Scientist: The target is a bacterial cupin type-2 domain-containing protein: MKKCVDYFKEAEFLEEALNKVTHIKTEELGSDVYYFKSGQVLDFHRHKSDQIFFVLKGEGTFYLEDQDGNTEQYDVRPGFSMLAPKTVWHKLVNTGSDELIAVQVTYLPTDLEQKK

The starting antibody Fv, numbered sequentially along each chain, is: VH: DVQLQESGPSLVKPSQTLSLTCSVTGDSITSSPWSWIRKFPGNRLEYMGYVDYDGDTSYNPSLKSRISITRDTSKNQYYLDLNSVTTEDTATYYCANNLGFYWGQGTLVTVSA VL: DIVLTQSPATLSVTPGNSVSLSCRASQSVSKELHWYQQKSHESPRLLIKFASQSVSGIPSRFSGSGSGTDFTLSINSVETEDFGMYFCQQTFTRYRTFGGGTKLEIK

Predicted complex (target, then binder):
């Protein structure tokens, strides 16, 4: 298990889809880094755990959708942190012209009600 | 090098459940969302839903009470179940990856007594 | 629900001429609009992603433009293999709707 990661040195971008990489994971905490070429999308999905995203490089748009269909939208850049509350649909899009790097942290399991 | 292939029955009786399998090779089904899409007679496409990175699903609201998409990561397969079918569910059913870079060949399912 | 309206429904063209196909969204989908071609007895093929981005293996005569609600697929110098259905799809929402299609046929 890695305890320290340089997300810029480890970066790898894919042509057809974003690259999701898990470098750090314990029994209780998970962290994924997402590498996006321009226009690539982490499509709408949700988890039973709260997630926090951090933008490390580039520009993006972060979307939330609740169970009633109400939506929120935030333009994000390095230094932004974004909350994806549990059970809320979220999407992150590289809306810039350059590479986007975002890391998310959450508590595990993401299906907390199901417990394993 | 990613390939998808649909399998299942070509004929289903009204009120029964339509069940299809998509077999994926060349990529893991946990690496992206995977979709079911159908094409009706008359060339209309309908997005049915997807299973996401963690096995959660998003369904077309018009199908929500009848549709189930599941997966088996050990077989690298995902599945469509559509309950209580009628003749209006007659269509060619496709599996596809999230953005549609890869599609299966399609399988025609006819709903008829 | 985001409705995608494609026009015209049918487009007759002599090979060698250029054409434009329209897709209009009922509300903004930003640049999350994609174009597919489907020939008889084949699966759909992705032509243009994110309104205007090229796709590997697709001839350069296909191009896309637009953002928000109005999108265009252009085919410069149509070839006989281009006959078939053309669909737009939005992925802005998780319901991912398709347009009704444009049939491209020989004049």
């Amino acid at each position: 298990m890695k305890k320290c990661v340089d997300y810029f040195k480890e970066a790898e971008f894919l042509e057809e889809a974003l690259n999701k990489v898990t470098h750090i994971k314990t029994e209780e905490l998970g962290s994924d880094v997402y590498y996006f070429k321009s226009g690539q999308v982490l499509d709408f999905h949700r988890h039973k755990s709260d997630q926090i995203f951090f933008v490390l490089k580039g520009e993006g748009t972060f979307y939330l959708e609740d169970q009633d269909g109400n939506t929120e939208q935030y333009d994000v850049r390095p230094g932004f942190s974004m909350l994806a509350p549990k059970t809320v649909w979220h999407k992150l899009v590289n809306t810039g012209s350059d590479e986007l790097i975002a890391v998310q942290v959450t508590y595990l399991p993401t299906d907390l009600e199901q417990k394993k | 090098d990613v390939q998808l292939q649909e399998s299942g029955p070509s004929l289903v009786k009204p009120s029964q459940t339509l069940s299809l399998t998509c077999s994926v090779t060349g990529d893991s089904i946990t690496s992206s969302p995977w979709s079911w899409i159908r094409k009706f007679p008359g060339n209309r496409l309908e997005y049915m839903g997807y299973v996401d990175y963690d096995g959660d699903t998003s369904y077309n609201p018009s199908l929500k009470s009848r549709i189930s998409i599941t997966r088996d990561t050990s077989k690298n397969q995902y599945y469509l179940d559509l309950n209580s079918v009628t003749t209006e569910d007659t269509a060619t059913y496709y599996c596809a990856n999230n953005l549609g870079f890869y599609w299966g060949q399609g399988t025609l399912v006819t709903v008829s007594a | 629900d985001i409705v995608l309206t494609q026009s015209p429904a049918t487009l007759s063209v002599t090979p060698g001429n250029s054409v434009s196909l329209s897709c209009r969204a009922s509300q903004s989908v930003s640049k999350e609009l994609h174009w597919y071609q489907q020939k008889s007895h084949e699966s759909p093929r992705l032509l243009i992603k994110f309104a205007s981005q090229s796709v590997s293996g697709i001839p350069s005569r296909f191009s896309g433009s637009g953002s928000g609600t109005d999108f265009t697929l252009s085919i410069n110098s149509v070839e006989t293999e281009d006959f078939g259905m053309y669909f737009c799809q939005q992925t802005f929402t998780r319901y991912r709707t398709f347009g009704g299609g444009t049939k491209l046929e020989i004049k």

Colleague: All structures and binding outcomes here are computed, not measured.

Scientist: Heavy-chain Tyr53 rests against target Leu42 and His45, and light-chain Arg96 forms a salt bridge with target Asp43. Would Y53F with R96F likely compromise the hold?

Colleague: Yes, severely, with no reliable pose predicted. Losing the hydroxyl, the charge pair or both could explain it. The starting design remains the template.

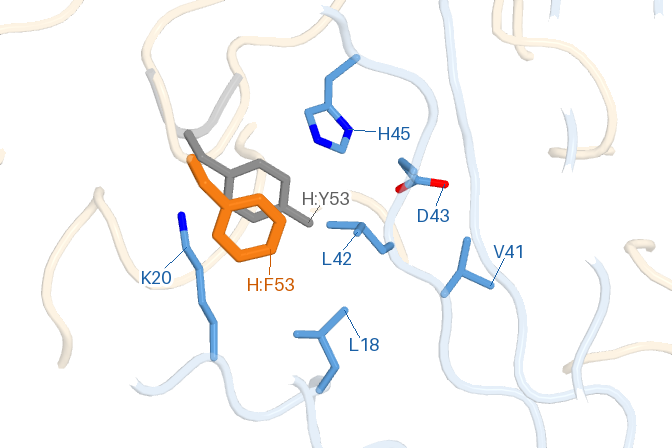
Heavy-chain Y53F beside target Leu42, Asp43 and His45, with the old side chain gray, the new orange and target residues blue. In every panel, a dashed line is a polar contact in that particular model; the text counts only contacts that most of the models share.

Scientist: Heavy-chain Asp54 hydrogen-bonds to target His47, and light-chain Thr93 grazes target Phe44. Is the D54E, T93F mutant a stronger binder?

Colleague: Yes, predicted stronger, so it becomes the template. Glu54 lies against His47 without the bond, and Phe93 finds no lasting partner, so the contacts don't explain the gain.

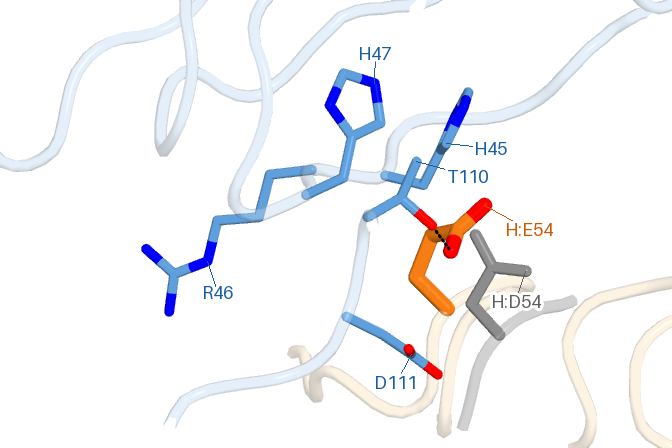
Heavy-chain D54E near target His45, Arg46 and His47.

Scientist: Heavy-chain Ser58 sits against target Trp89, and light-chain Tyr95 brushes target Glu65. Would S58E with Y95D mature affinity?

Colleague: No, predicted affinity erodes sharply, leaving no credible pose. Glutamate may crowd the tryptophan, or aspartate may repel Glu65.

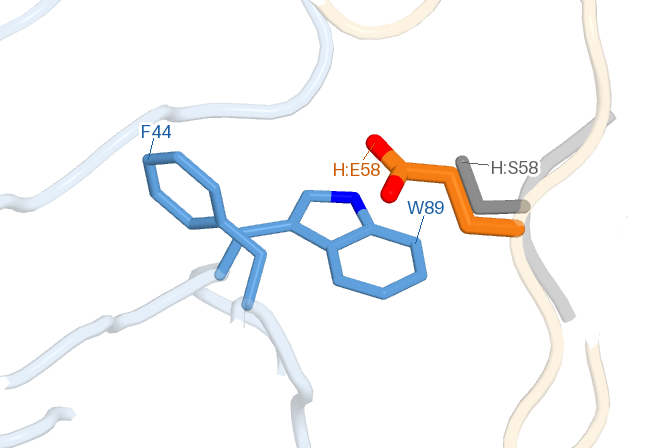
Heavy-chain S58E overlaid on the template's pose, near target Phe44 and Trp89.

Scientist: Take heavy-chain S32N and P33N with light-chain Q53M and F93T. Ser32 and Phe93 have no steady partners, Pro33 grazes target Asp43, and Gln53 hydrogen-bonds to target Ser38's backbone. Would the hold suffer?

Colleague: Unlikely; it is predicted to tighten, giving a new template with a shifted pose. Heavy-chain Asn33 bonds to target Phe44's backbone, which proline cannot do, and light-chain Met53 settles against target Gly39 and Thr95. Either may help, though neither is tested alone. Asn32 stays free, and the restored Thr93 touches only lightly.

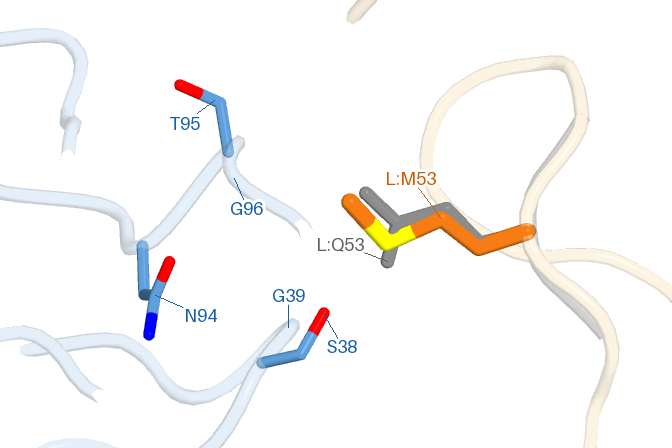
Light-chain Q53M near target Ser38, Gly39 and Thr95, with the old binder overlaid on the new pose.

Scientist: Light-chain Thr91 bonds through its backbone to target Lys91. Light-chain Arg94 lies against target Phe44 and Trp89 and pairs with Glu65. Is the T91S, R94Y mutant stronger?

Colleague: No, it is predicted far weaker, without a dependable pose. Serine keeps the backbone, so suspicion falls on tyrosine, which cannot replace the salt bridge.

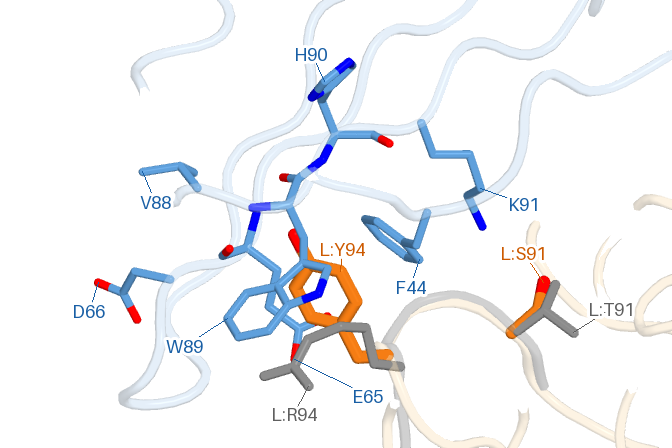
Light-chain R94Y and T91S overlaid on the template's pose, near target Glu65, Trp89 and Lys91.

Scientist: Heavy-chain Asp52 touches target His45, heavy-chain Asp56 pairs with target Arg46, and light-chain Phe92 covers target Tyr63 and Thr71. Would heavy-chain D52Y and D56N, with light-chain F92L and R94S, be affinity-maturing?

Colleague: No, predicted affinity collapses and no pose is trustworthy. Removing two salt bridges together is a plausible cause.

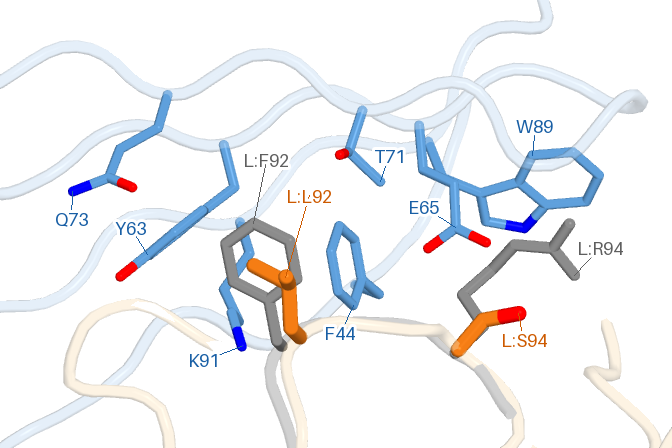
Light-chain F92L and R94S overlaid on the template's pose, near target Tyr63, Glu65 and Trp89.

Scientist: Heavy-chain Glu54 meets target His47, and light-chain Met53 meets target Gly39 and Thr95. Would reverting them, E54D and M53Q, loosen the hold?

Colleague: Yes, greatly, by prediction. Both restored residues only skim the target, suggesting this pose needs glutamate's reach, methionine's nonpolar packing or both.

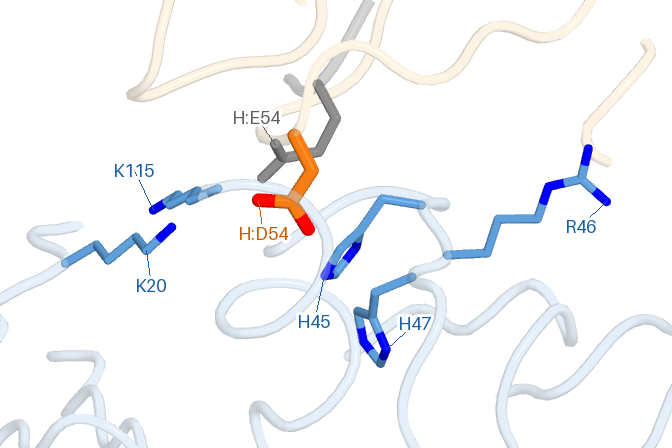
Heavy-chain E54D near target Lys20, His45 and His47.

Scientist: Heavy-chain Asn32 has no steady partner, while heavy-chain Asp56 pairs with target Arg46. Does N32G with D56N bind more strongly?

Colleague: No, much more weakly in the prediction, with no convincing pose. Neutralizing Asp56 is again suspect, though glycine could also loosen its loop.

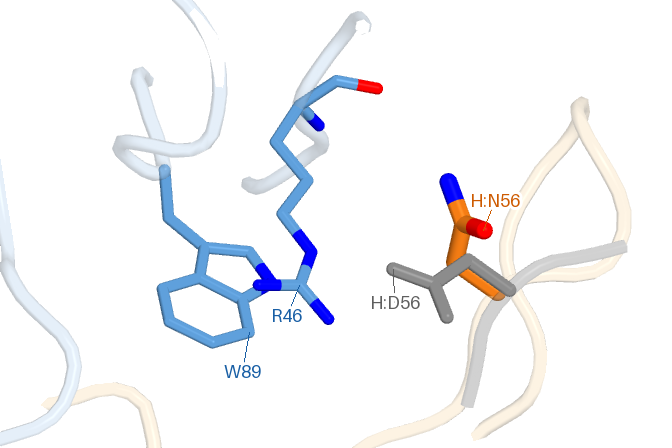
Heavy-chain D56N overlaid on the template's pose, near target Arg46 and Trp89.

Scientist: Heavy-chain Tyr53 now bonds to target Asp43's backbone while contacting Leu42 and His45, and heavy-chain Glu54 touches target His47. Would Y53K with E54Y mature affinity?

Colleague: No, computed affinity erodes. Tyr54 lies against both histidines, but Lys53 merely brushes Leu42. The new ring apparently cannot repay the lost packing and hydrogen bond.

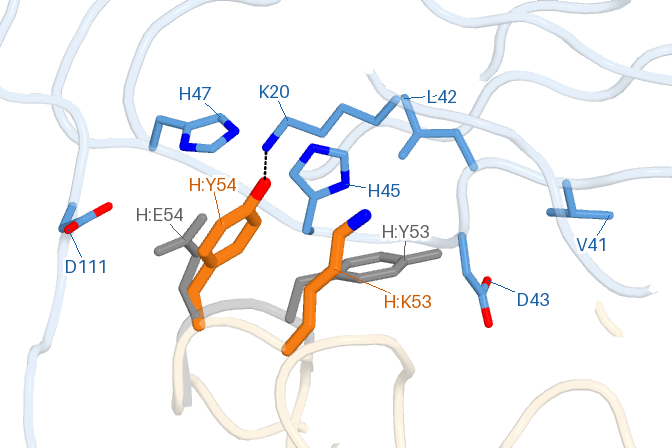
Heavy-chain E54Y and Y53K near target Leu42, Asp43, His45 and His47.

Scientist: In the light chain, Ser30 bonds to target Gln73, Phe50 covers target Gly39, Val41 and Val93, and Arg94 and Tyr95 meet target Glu65. Would S30I, F50G, R94K and Y95F compromise the hold?

Colleague: Yes, badly; no firm pose is predicted. Glycine strips away a hydrophobic contact, isoleucine loses a hydroxyl, and lysine keeps the charge without arginine's flat tip. Any could contribute.

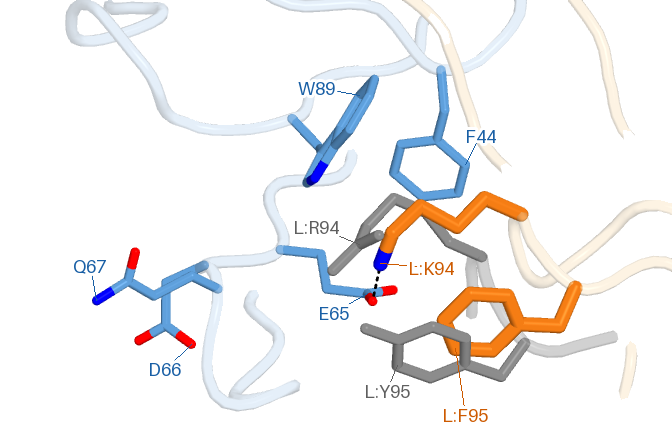
Light-chain R94K and Y95F near target Phe44, Glu65 and Trp89.

Scientist: Heavy-chain Tyr53 spans target Leu42, Asp43 and His45, and light-chain Tyr95 grazes target Glu65. Is Y53P with Y95V a stronger binder?

Colleague: No, it is modelled as weaker. Neither replacement keeps steady contact, and Tyr53, having more to lose, probably matters more.

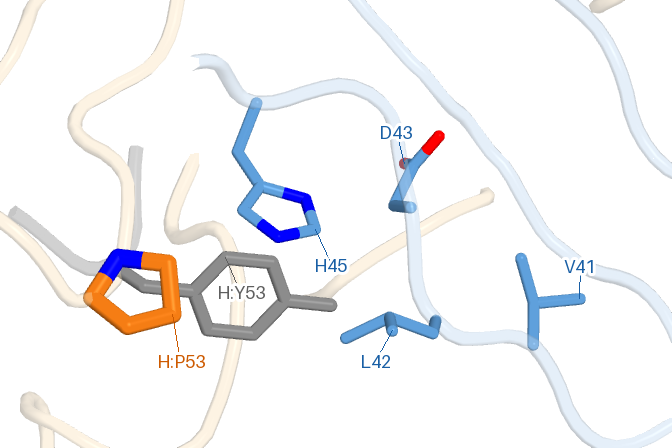
Heavy-chain Y53P near target Leu42, Asp43 and His45.

Scientist: Heavy-chain Gly100 makes no lasting contact, and light-chain Tyr95 has only that touch on target Glu65. Would G100N with Y95H be affinity-maturing?

Colleague: Yes, predicted affinity matures, and this becomes the template. Asn100 bonds to target Glu16's backbone, while His95 stays clear. Heavy-chain Asn33 and Glu54 also gain bonds to target Asp43 and His47, so the benefit may be distributed.

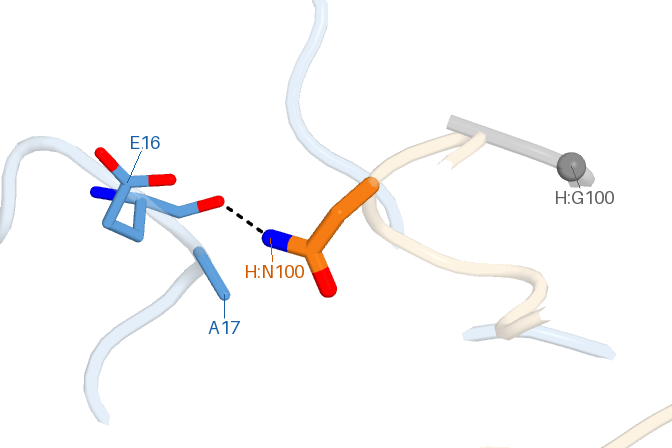
Heavy-chain G100N near target Glu16 and Ala17, with the old binder overlaid on the new pose.

Scientist: Neither heavy-chain Phe101 nor light-chain Val29 steadily touches the target. Would F101G with V29I weaken the hold?

Colleague: Unlikely; the predicted hold stays about the same, and so does the template. Neither replacement makes contact. Bonds to target Asp43 and Glu16 disappear, perhaps offset by light-chain Lys49 engaging target Gly39.

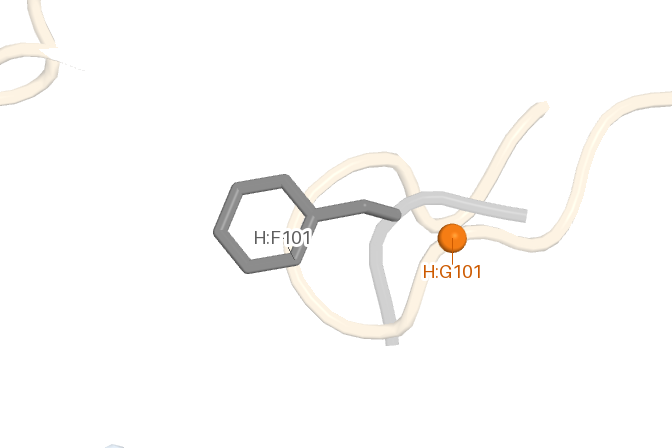
Heavy-chain F101G, with no target residue close enough to draw.

Scientist: Heavy-chain Asp56 pairs with target Arg46 and touches Leu112, and heavy-chain Tyr102 bonds to target Glu16. Is the D56Y, Y102E mutant stronger?

Colleague: No, it is predicted weaker. Tyr56 lies against Arg46, His47 and Leu112 but forfeits the salt bridge. Glu102 loses contact, possibly repelled by Glu16.

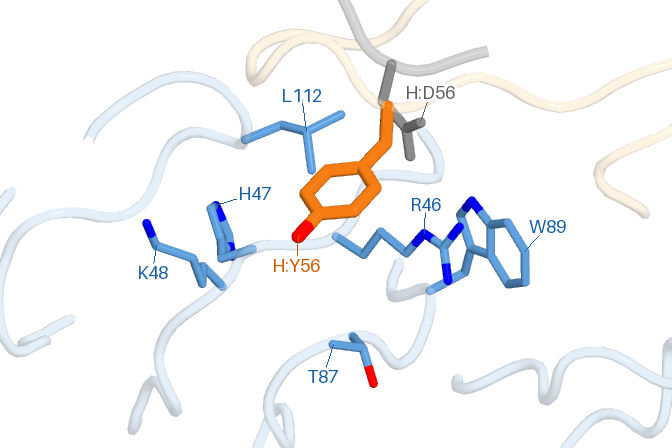
Heavy-chain D56Y near target Arg46, His47 and Leu112.

Scientist: Heavy-chain Tyr53 and light-chain Arg96 both engage target Asp43, through backbone and charge respectively. Would Y53V with R96G mature affinity?

Colleague: No, modelled affinity erodes. Val53 keeps only target His45, Gly96 touches nothing steadily, and heavy-chain Asn33 and Asn98 also release Asp43. That acid probably needs its polar partners.

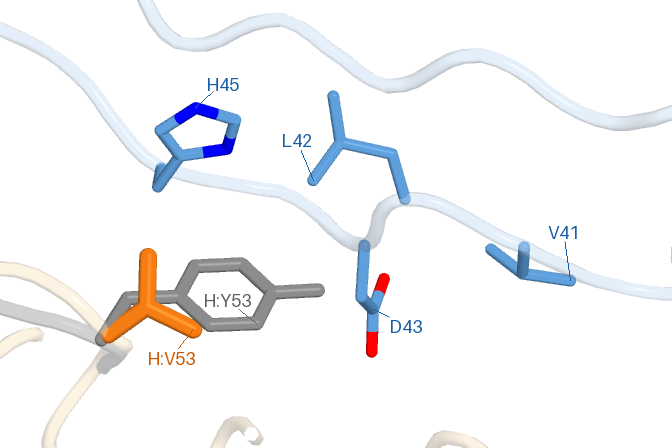
Heavy-chain Y53V near target Leu42, Asp43 and His45.

Scientist: Heavy-chain Leu99 skims target Ala17, Leu18, Val41 and Asp43, and heavy-chain Phe101 has no steady partner. Would L99S with F101G compromise the hold?

Colleague: Unlikely; it is expected to tighten, and both changes are kept. Ser99 just brushes Val41 and Gly101 stays free, so contacts don't explain it. Shedding poorly buried hydrophobic bulk may help, although the earlier mutant carrying F101G showed no gain.

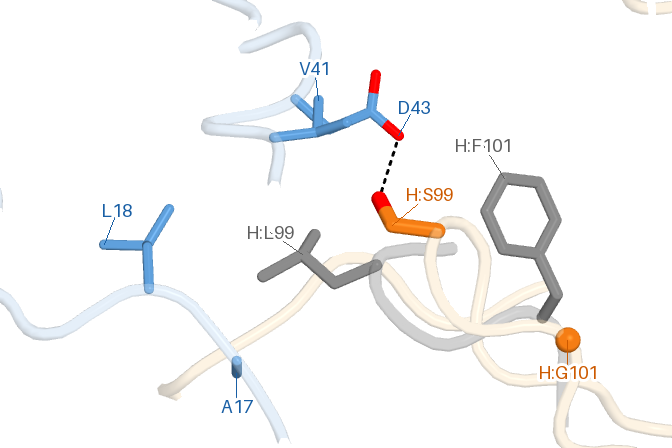
Heavy-chain L99S and F101G near target Ala17, Leu18, Val41 and Asp43.

Scientist: Which design comes out best?

Colleague: That last mutant, predicted to bind far better than the start, with a confidently modelled interface. It carries heavy-chain S32N, P33N, D54E, L99S, G100N and F101G, and light-chain Q53M and Y95H: VH: DVQLQESGPSLVKPSQTLSLTCSVTGDSITSNNWSWIRKFPGNRLEYMGYVDYEGDTSYNPSLKSRISITRDTSKNQYYLDLNSVTTEDTATYYCANNSNGYWGQGTLVTVSA VL: DIVLTQSPATLSVTPGNSVSLSCRASQSVSKELHWYQQKSHESPRLLIKFASMSVSGIPSRFSGSGSGTDFTLSINSVETEDFGMYFCQQTFTRHRTFGGGTKLEIK

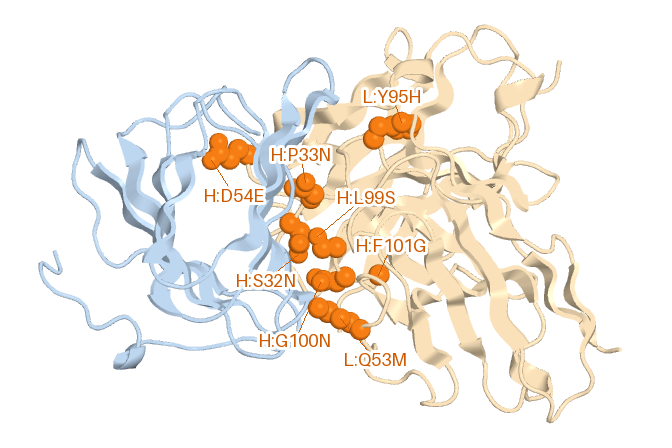
The final complex, with the target pale blue, the binder pale orange and changed side chains as orange spheres.

Scientist: What does this target want from a binder?

Colleague: The predictions favor matched charges, though every change comes with others, so individual roles are inferred. Light-chain Arg94 and Arg96 pair with target Glu65 and Asp43, heavy-chain Asp56 with target Arg46, and light-chain Glu32 with target Lys91.

They also favor polar side chains along the target's exposed backbone: heavy-chain Tyr53 at Asp43, Asn33 and Tyr50 at Phe44, and Asn100 at Glu16. Heavy-chain Glu54 reaches target His47, and Tyr102 bonds to target Glu16. Nonpolar light-chain Phe50 and Met53 suit the patch around target Gly39, as light-chain Phe92 suits target Tyr63.

They disfavor replacing heavy-chain Tyr53 or Asp56, or light-chain Arg94 or Arg96, since every mutant doing so loses ground, and they discourage adding acids near target Glu16 or Glu65. Heavy-chain positions 99 and 101 can stay small.